Target, a DksA/TraR C4-type zinc finger domain-containing protein from Comamonadaceae: MTHPAPQDSQRWQAIKAKLLQRQEELEREISAARAEIEQDAQNSPEEPGDAAQRLEAKEVRQAELARDQAEHASIGRALARIDAGEYGQCAQCGQSISEQRLLARPESTLCINCKQEAEEHAH

Starting binder, an antibody Fv: VH: EVQLVESGGGLVQPGGSLRLSCAASGFTISSSYMHWVRQAPGKGLEWVARIRTSDGDTRYADSVKGRFTISADTSKNTAYLQMNSLRAEDTAVYYCAKNDQYGDGTDDYVWGQGTLVTVSS VL: DIQMTQSPSSLSASVGDRVTITCRASQDIYDNFLDTLAWYQQKPGKAPKLLIYWAIALQSGVPSRFSGSGSGTDFTLTISSLQPEDFATYYCQQDYSLPWTFGQGTKVEIK

Computed backbone of the complex, before any changes:
Amino acid sequence: MTHPAPQDSQRWQAIKAKLLQRQEELEREISAARAEIEQDAQNSPEEPGDAAQRLEAKEVRQAELARDQAEHASIGRALARIDAGEYGQCAQCGQSISEQRLLARPESTLCINCKQEAEEHAH
Amino acid sequence: EVQLVESGGGLVQPGGSLRLSCAASGFTISSSYMHWVRQAPGKGLEWVARIRTSDGDTRYADSVKGRFTISADTSKNTAYLQMNSLRAEDTAVYYCAKNDQYGDGTDDYVWGQGTLVTVSS
Amino acid sequence: DIQMTQSPSSLSASVGDRVTITCRASQDIYDNFLDTLAWYQQKPGKAPKLLIYWAIALQSGVPSRFSGSGSGTDFTLTISSLQPEDFATYYCQQDYSLPWTFGQGTKVEIK
Repeated sequence: MTHPAPQDSQRWQAIKAKLLQRQEELEREISAARAEIEQDAQNSPEEPGDAAQRLEAKEVRQAELARDQAEHASIGRALARIDAGEYGQCAQCGQSISEQRLLARPESTLCINCKQEAEEHAH
Repeated sequence: EVQLVESGGGLVQPGGSLRLSCAASGFTISSSYMHWVRQAPGKGLEWVARIRTSDGDTRYADSVKGRFTISADTSKNTAYLQMNSLRAEDTAVYYCAKNDQYGDGTDDYVWGQGTLVTVSS
Repeated sequence: DIQMTQSPSSLSASVGDRVTITCRASQDIYDNFLDTLAWYQQKPGKAPKLLIYWAIALQSGVPSRFSGSGSGTDFTLTISSLQPEDFATYYCQQDYSLPWTFGQGTKVEIK
């Protein structure tokens, strides 16, 4: 069996709509944050104290952008799994991800057990 | 814990063949992009080939098309690079690397330790 | 193919210095809301080690003195306070399209 039946993609239509809405929201936020960081990079500080303050603020904005980009990437891959008929399967172990987990966090790619293992190994 | 281990490198004469292996652990390669990248002694990095394991789609650098074949065996969790018609300029350390097709980026760009291939008469 | 040009090819710096390495792509490598650029550190006899992905995201376990910046075609790797263990060669890499292409490398030597 090389691909799931089309009914699987219809099963997830409400989640797909939620993911698409969140994706659009993130795309706006990412574009704005990226533009802000680019504009700040073109502005040279005139005084040493200003440079240190700008560096700290830049680090915070970049961390926020990276988190938004990670969520956006997860949503994009969740949408691809829905279109491929693979959504709802844990990417690590192949077991089903609960519908409650997917409704609460539609971008999830791991079941609760594999998510806990990944968090224990993340450093 | 995600690891890639290359093997199969060695000394081979020009025109010879060699098969490299990339054994994966800590993840299944069933939905991965598996890459080979090489580095000639004292030189930079050159991409060689990629397989998308979900459907078997392959891509090759022009320098190796027709001579090298990338493949994967998901039951052994291993990717391979079959190298035929080897030339002196193929001498390099060969690394495998991976990205996930459906991951969130946290386990992307994982590289193995490399295996040395020397093509010399 | 997308050419990646690093500058400088080599540099010497003292412990504690701020080091900046630049990478220029021959075309815009922004795709799907990501700048598709990675930075690697490579020490002699070792495999490349990922430092930064998506131009700005710090890889887990990498010291916070490493940071990436830039967008589109122009990217920068910064080491805010150079340490003795940071002597290595650094590579940028684009993942916008195949083939992956890498900068020629920047060798950082500690005085």

The site is mostly helical, taking in target residues from Glu27 to Glu38 and from Lys58 to Ala84, plus a few loop residues. Binder residues are marked VH or VL, and all others are the target's. Numbering is sequential along each chain. The structures and binding effects here all come from computation rather than measurement.

## VH 108

Problem: Consider VH Asp108Asn. Is it predicted to raise, lower or preserve binding?

Solution: It is predicted to preserve it. In CDR-H3, VH Asp108 forms a salt bridge with Arg77, while the neutral asparagine makes no lasting target contact. That bridge appears dispensable, and the starting design remains the current lead.

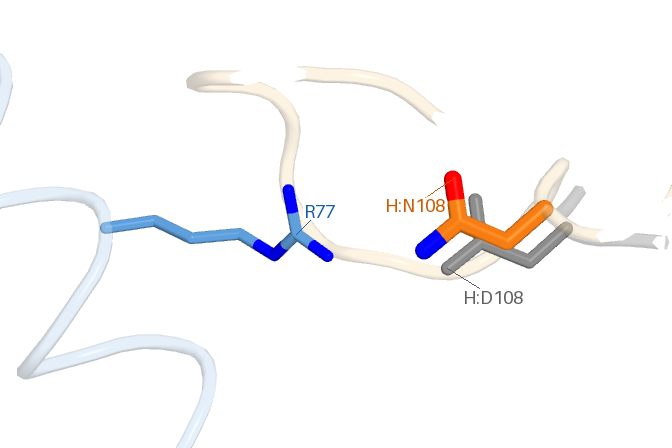
VH Asp108Asn beside Arg77, with the old side chain gray, the new one orange and target residues blue. Only one of the repeated predictions is pictured each time, with dashes for its possible hydrogen bonds; the text goes by what most predictions agree on, which may be fewer bonds.

## VL 33 and 34

Problem: Any predicted binding penalty from VL Phe33Leu + VL Leu34Arg?

Solution: Yes, a large one. In CDR-L1, VL Phe33 packs against Glu27, Ile30 and His72 and makes a backbone hydrogen bond to Gln69, against which VL Leu34 rests. The mutant cannot be placed reliably on the target. Losing the ring or adding a charge could each spoil this packing, but the pair cannot tell us which.

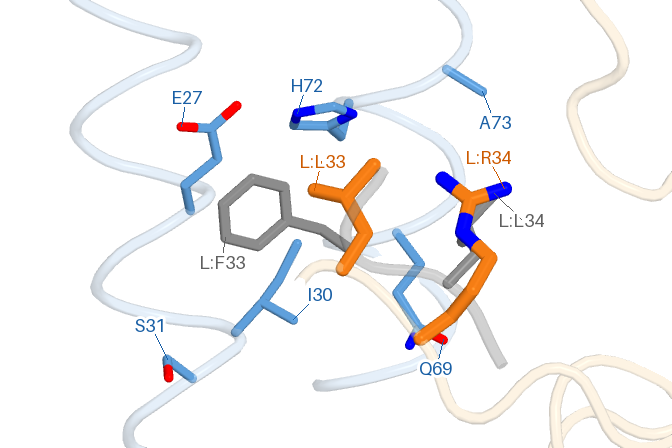
VL Phe33Leu + VL Leu34Arg with Glu27, Ile30, Gln69 and His72.

## VH 103

Problem: Would the VH Gly103Tyr mutant be expected to bind less well than the current lead?

Solution: Yes, far less well. VH Gly103 in CDR-H3 makes a backbone hydrogen bond to Arg77, and with tyrosine no dependable bound structure emerges. Glycine has no side chain and permits unusual backbone angles, so the loop may need its small size or its flexibility.

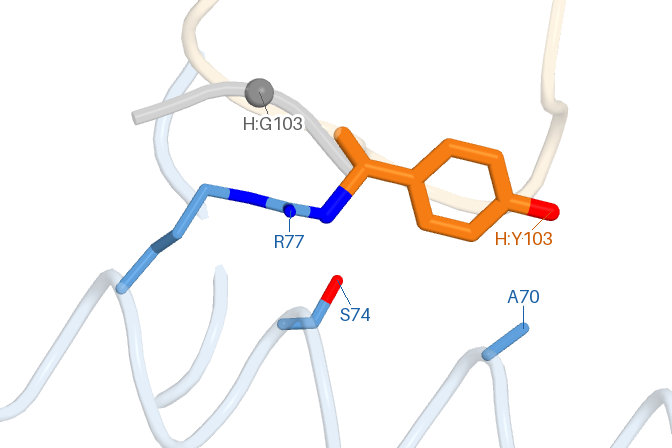
VH Gly103Tyr with Ala70, Ser74 and Arg77.

## VH 104

Problem: Is VH Asp104Glu a good or a bad idea for predicted binding?

Solution: Neither, really; modelled binding holds steady. The CDR-H3 aspartate only grazes Ser74 and Arg77. Glutamate keeps the charge, is one carbon longer and packs against Ala91, but this brings no evident benefit and the edit is not kept.

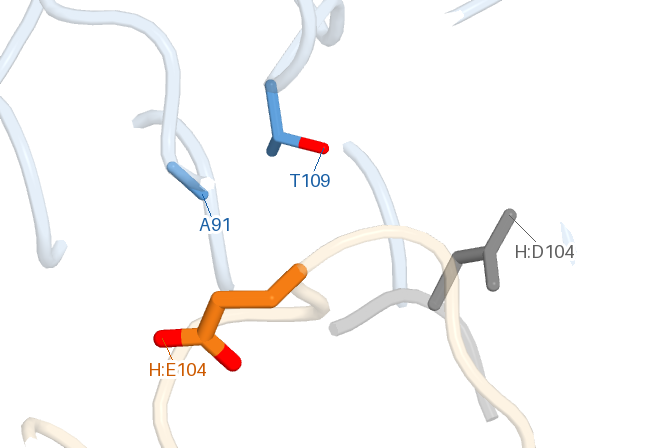
VH Asp104Glu with Ala91 and Thr109, the old binder laid onto the new pose.

## VH 103 again

Problem: Is VH Gly103Asp expected to increase affinity for the target?

Solution: No, a large decrease is expected. An acid near Arg77 sounds attractive, yet glycine's backbone hydrogen bond gives way to a complex too uncertain to interpret. Since aspartate fares as tyrosine does, room or backbone shape probably matters more here than charge.

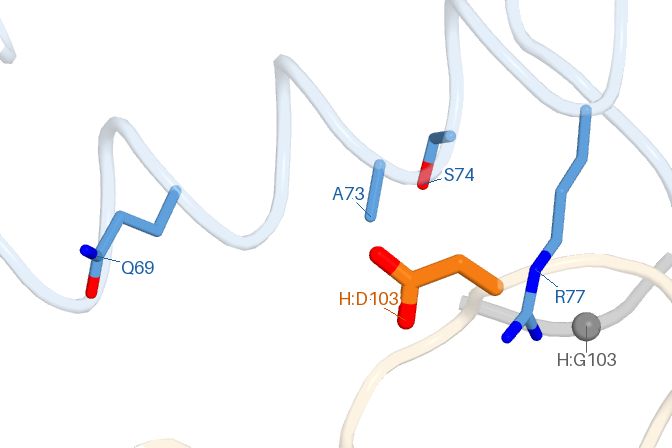
VH Gly103Asp laid onto the earlier pose, with Gln69, Ala73, Ser74 and Arg77.

## VH 29 and VL 57

Problem: What consequence does VH Ile29Leu + VL Ala57Ser have for predicted binding?

Solution: Predicted binding becomes stronger, and this mutant becomes the current lead. VH 29 in CDR-H1 has no persistent target contact with either side chain, and VL 57 in CDR-L2 just brushes Ala66 before and after. The contacts do not explain the gain, and neither edit can be credited alone.

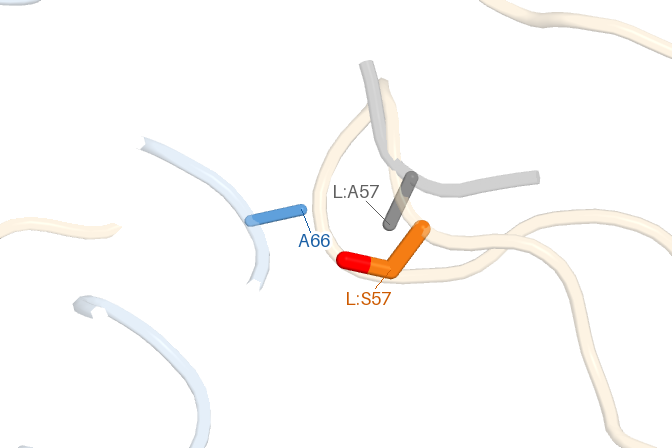
VL Ala57Ser beside Ala66.

## VH 103 and VL 32

Problem: Consider VH Gly103Ala + VL Asn32Asp. Does it raise, lower or preserve computed binding?

Solution: It lowers computed binding sharply. In the current lead, VH Gly103 lightly touches Arg77, Arg81 and Thr109, while VL Asn32 in CDR-L1 skims His72. The mutant has no trustworthy placement. This fits a need for glycine at VH 103, though the new VL charge could also be responsible.

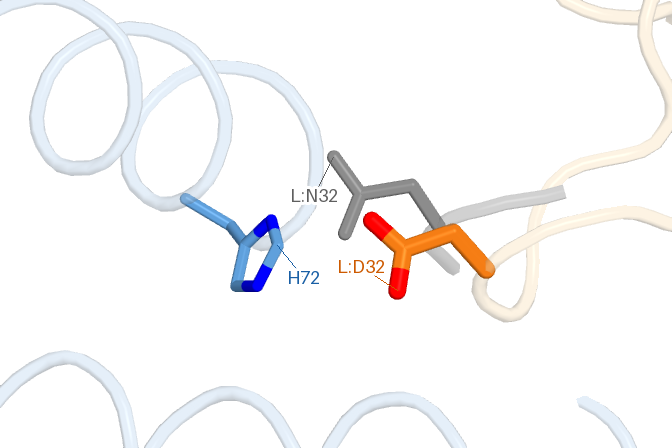
VL Asn32Asp laid onto the earlier pose, beside His72.

## VL 30

Problem: Is any binding penalty predicted for VL Tyr30Gly?

Solution: Yes, a heavy one. VL Tyr30 in CDR-L1 packs against Arg34, and aromatic rings make good partners for arginine's long, flat-tipped side chain. Glycine removes that surface and may loosen the loop, and no convincing complex is found.

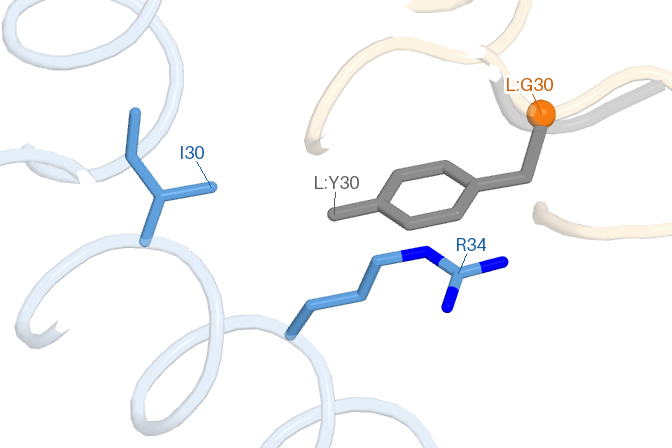
VL Tyr30Gly laid onto the earlier pose, with Ile30 and Arg34.

## VL 30 again

Problem: Would the VL Tyr30Arg mutant be predicted to bind less well than the current lead?

Solution: Yes, much less well. Arginine restores bulk but puts a positive charge where the ring meets Arg34, and the binding arrangement becomes uncertain. Repulsion may contribute, but the loss of the ring is what this mutant shares with the glycine one.

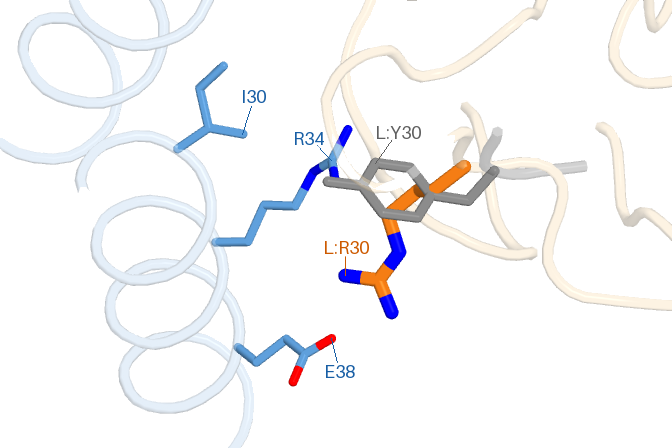
VL Tyr30Arg with Ile30, Arg34 and Glu38.

## VL 30 once more

Problem: How about VL Tyr30Asp: good idea or bad idea for modelled binding?

Solution: Bad idea; modelled binding drops steeply. Aspartate could in principle pair with Arg34, but no credible bound structure replaces the tyrosine's packing. With glycine, a base and an acid all faring poorly, the position seems to need the ring's broad surface.

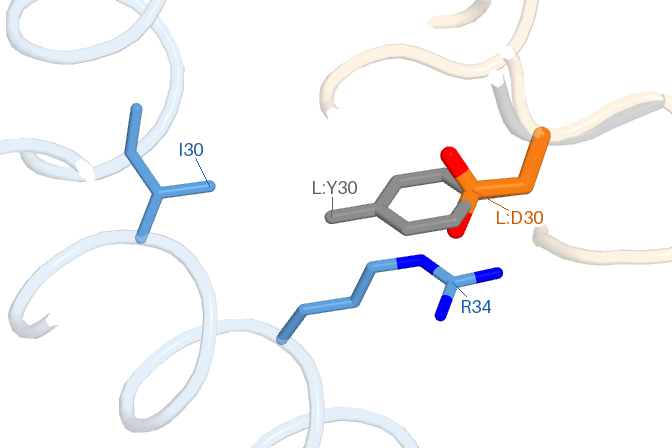
VL Tyr30Asp laid onto the earlier pose, with Ile30 and Arg34.

## VH 104 again

Problem: Is VH Asp104Pro expected to increase affinity?

Solution: Yes, an increase is expected, and the edit joins the current lead. Here the aspartate packs against Ser74, whereas proline makes a backbone hydrogen bond to Arg77, necessarily through its carbonyl. Proline's rigid ring may hold CDR-H3 in a suitable shape, something the earlier glutamate would not do.

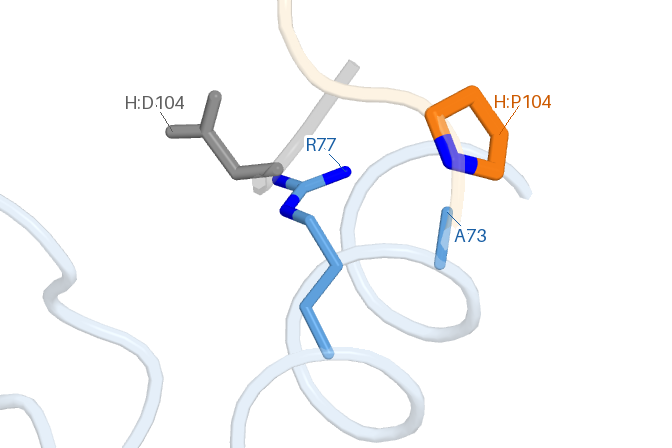
VH Asp104Pro with Ala73 and Arg77, the old binder laid onto the new pose.

## VH 34 and VL 56

Problem: What does VH Met34Tyr + VL Ile56Leu do to computed binding?

Solution: Computed binding is essentially unchanged, and the pair is left behind. VH 34 in CDR-H1 stays out of regular contact with the target. In CDR-L2, VL Ile56 packs against Gln62, Leu65 and Ala66, while leucine retains only Leu65. Elsewhere, VH Phe27 gains packing against Gln92, so small losses and gains may cancel.

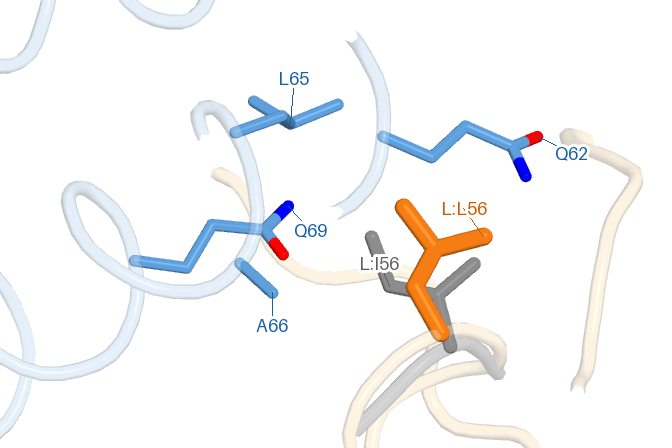
VL Ile56Leu with Gln62, Leu65, Ala66 and Gln69.

## VL 31

Problem: Consider VL Asp31Ser. Should we expect it to raise, lower or preserve binding?

Solution: It is expected to raise it, and this mutant takes over as the current lead. Neither residue at this CDR-L1 position holds a target contact. The gains appear in CDR-H3: VH Asp100 forms a salt bridge with Arg77, VH Gly103 makes a backbone hydrogen bond to it, and VH Thr106 packs against Ala70. The effect seems indirect, perhaps a small shift in how the Fv sits.

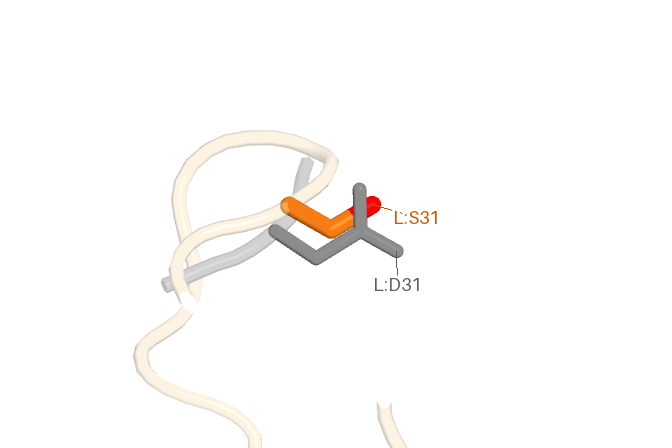
VL Asp31Ser, with no target residue close enough to be drawn.

## VH 108 again

Problem: Any computed binding penalty from VH Asp108Arg?

Solution: Yes, a penalty, so aspartate stays. Its salt bridge is replaced by a positive charge close to Arg77. VH Asp100 and VH Tyr102 also lose their packing against Arg77, and VH Ser31 loses a hydrogen bond to Glu86. Because asparagine is tolerated earlier, repulsion or added bulk is a likelier cause than the missing bridge.

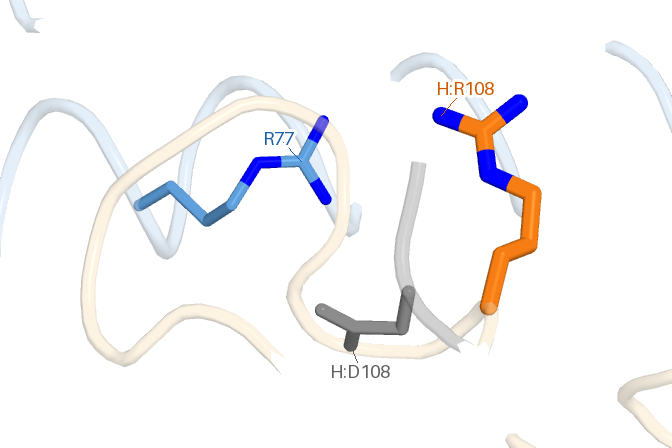
VH Asp108Arg beside Arg77.

## VL 34

Problem: Would the VL Leu34Tyr mutant be expected to bind less well than the current lead?

Solution: No, about as well in the prediction, and the edit is not adopted. Leucine packs against Gln69. Tyrosine packs against Gln69, His72 and Ala73, and forms hydrogen bonds to His72 and to the backbone of Gln69 and Ala73. The richer contacts bring no clear gain, possibly because burying polar groups costs what the new bonds return.

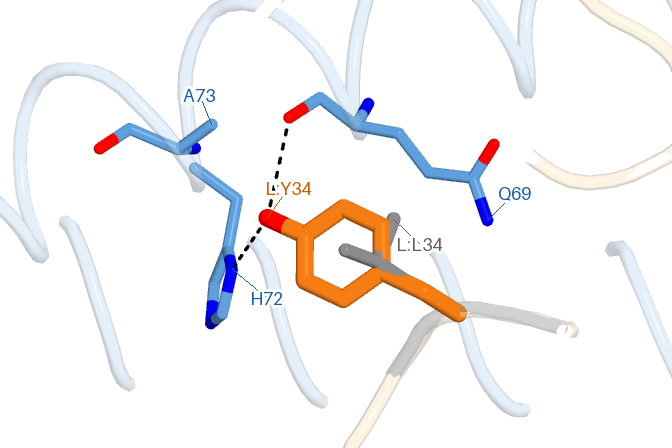
VL Leu34Tyr with Gln69, His72 and Ala73.

## The resulting design

The best design carries VH Ile29Leu + VH Asp104Pro + VL Asp31Ser + VL Ala57Ser. It is predicted to bind far better than the starting design, with a confidently modelled interface.

Final sequence: VH: EVQLVESGGGLVQPGGSLRLSCAASGFTLSSSYMHWVRQAPGKGLEWVARIRTSDGDTRYADSVKGRFTISADTSKNTAYLQMNSLRAEDTAVYYCAKNDQYGPGTDDYVWGQGTLVTVSS VL: DIQMTQSPSSLSASVGDRVTITCRASQDIYSNFLDTLAWYQQKPGKAPKLLIYWAISLQSGVPSRFSGSGSGTDFTLTISSLQPEDFATYYCQQDYSLPWTFGQGTKVEIK

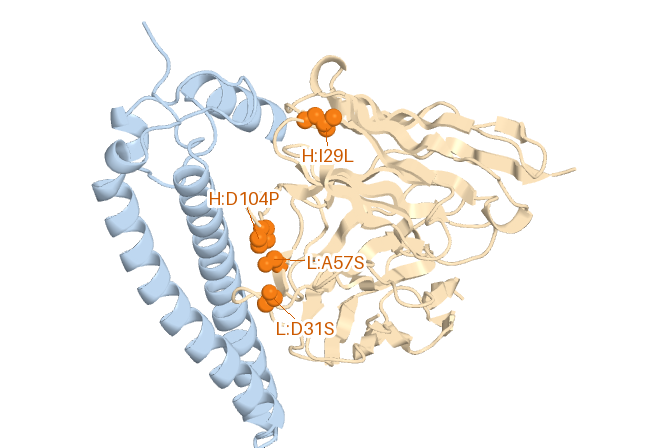
The whole final complex, with the target pale blue, the binder pale orange and side chains that differ from the start as orange spheres.

## What this target wants

The predictions favor a CDR-H3 that surrounds Arg77 with acids and backbone hydrogen bonds. VH Asp100, VH Asp107 and VH Asp108 supply salt bridges, although VH 108 also tolerates neutral asparagine. Glycine is favored at VH 103 and proline at VH 104. VH Tyr102, never edited, lies across Arg77, Ala80, Arg81, Ala84 and Glu86.

On VL, the predictions favor tyrosine at position 30 against Arg34, which also pairs with VL Asp35. VL Phe33 and VL Trp54 provide further aromatic packing along the helices, though neither is tested alone. VL 34 accepts leucine or tyrosine, and VL Ile56 covers the patch around Leu65. Serine is preferred over aspartate at VL 31, and VH Leu29 and VL Ser57 are supported only as a pair.

The predictions argue against replacing VH Gly103, trading VL Tyr30 for glycine or a charged residue, combining VL Phe33Leu with VL Leu34Arg, and placing arginine at VH 108 next to the target's Arg77.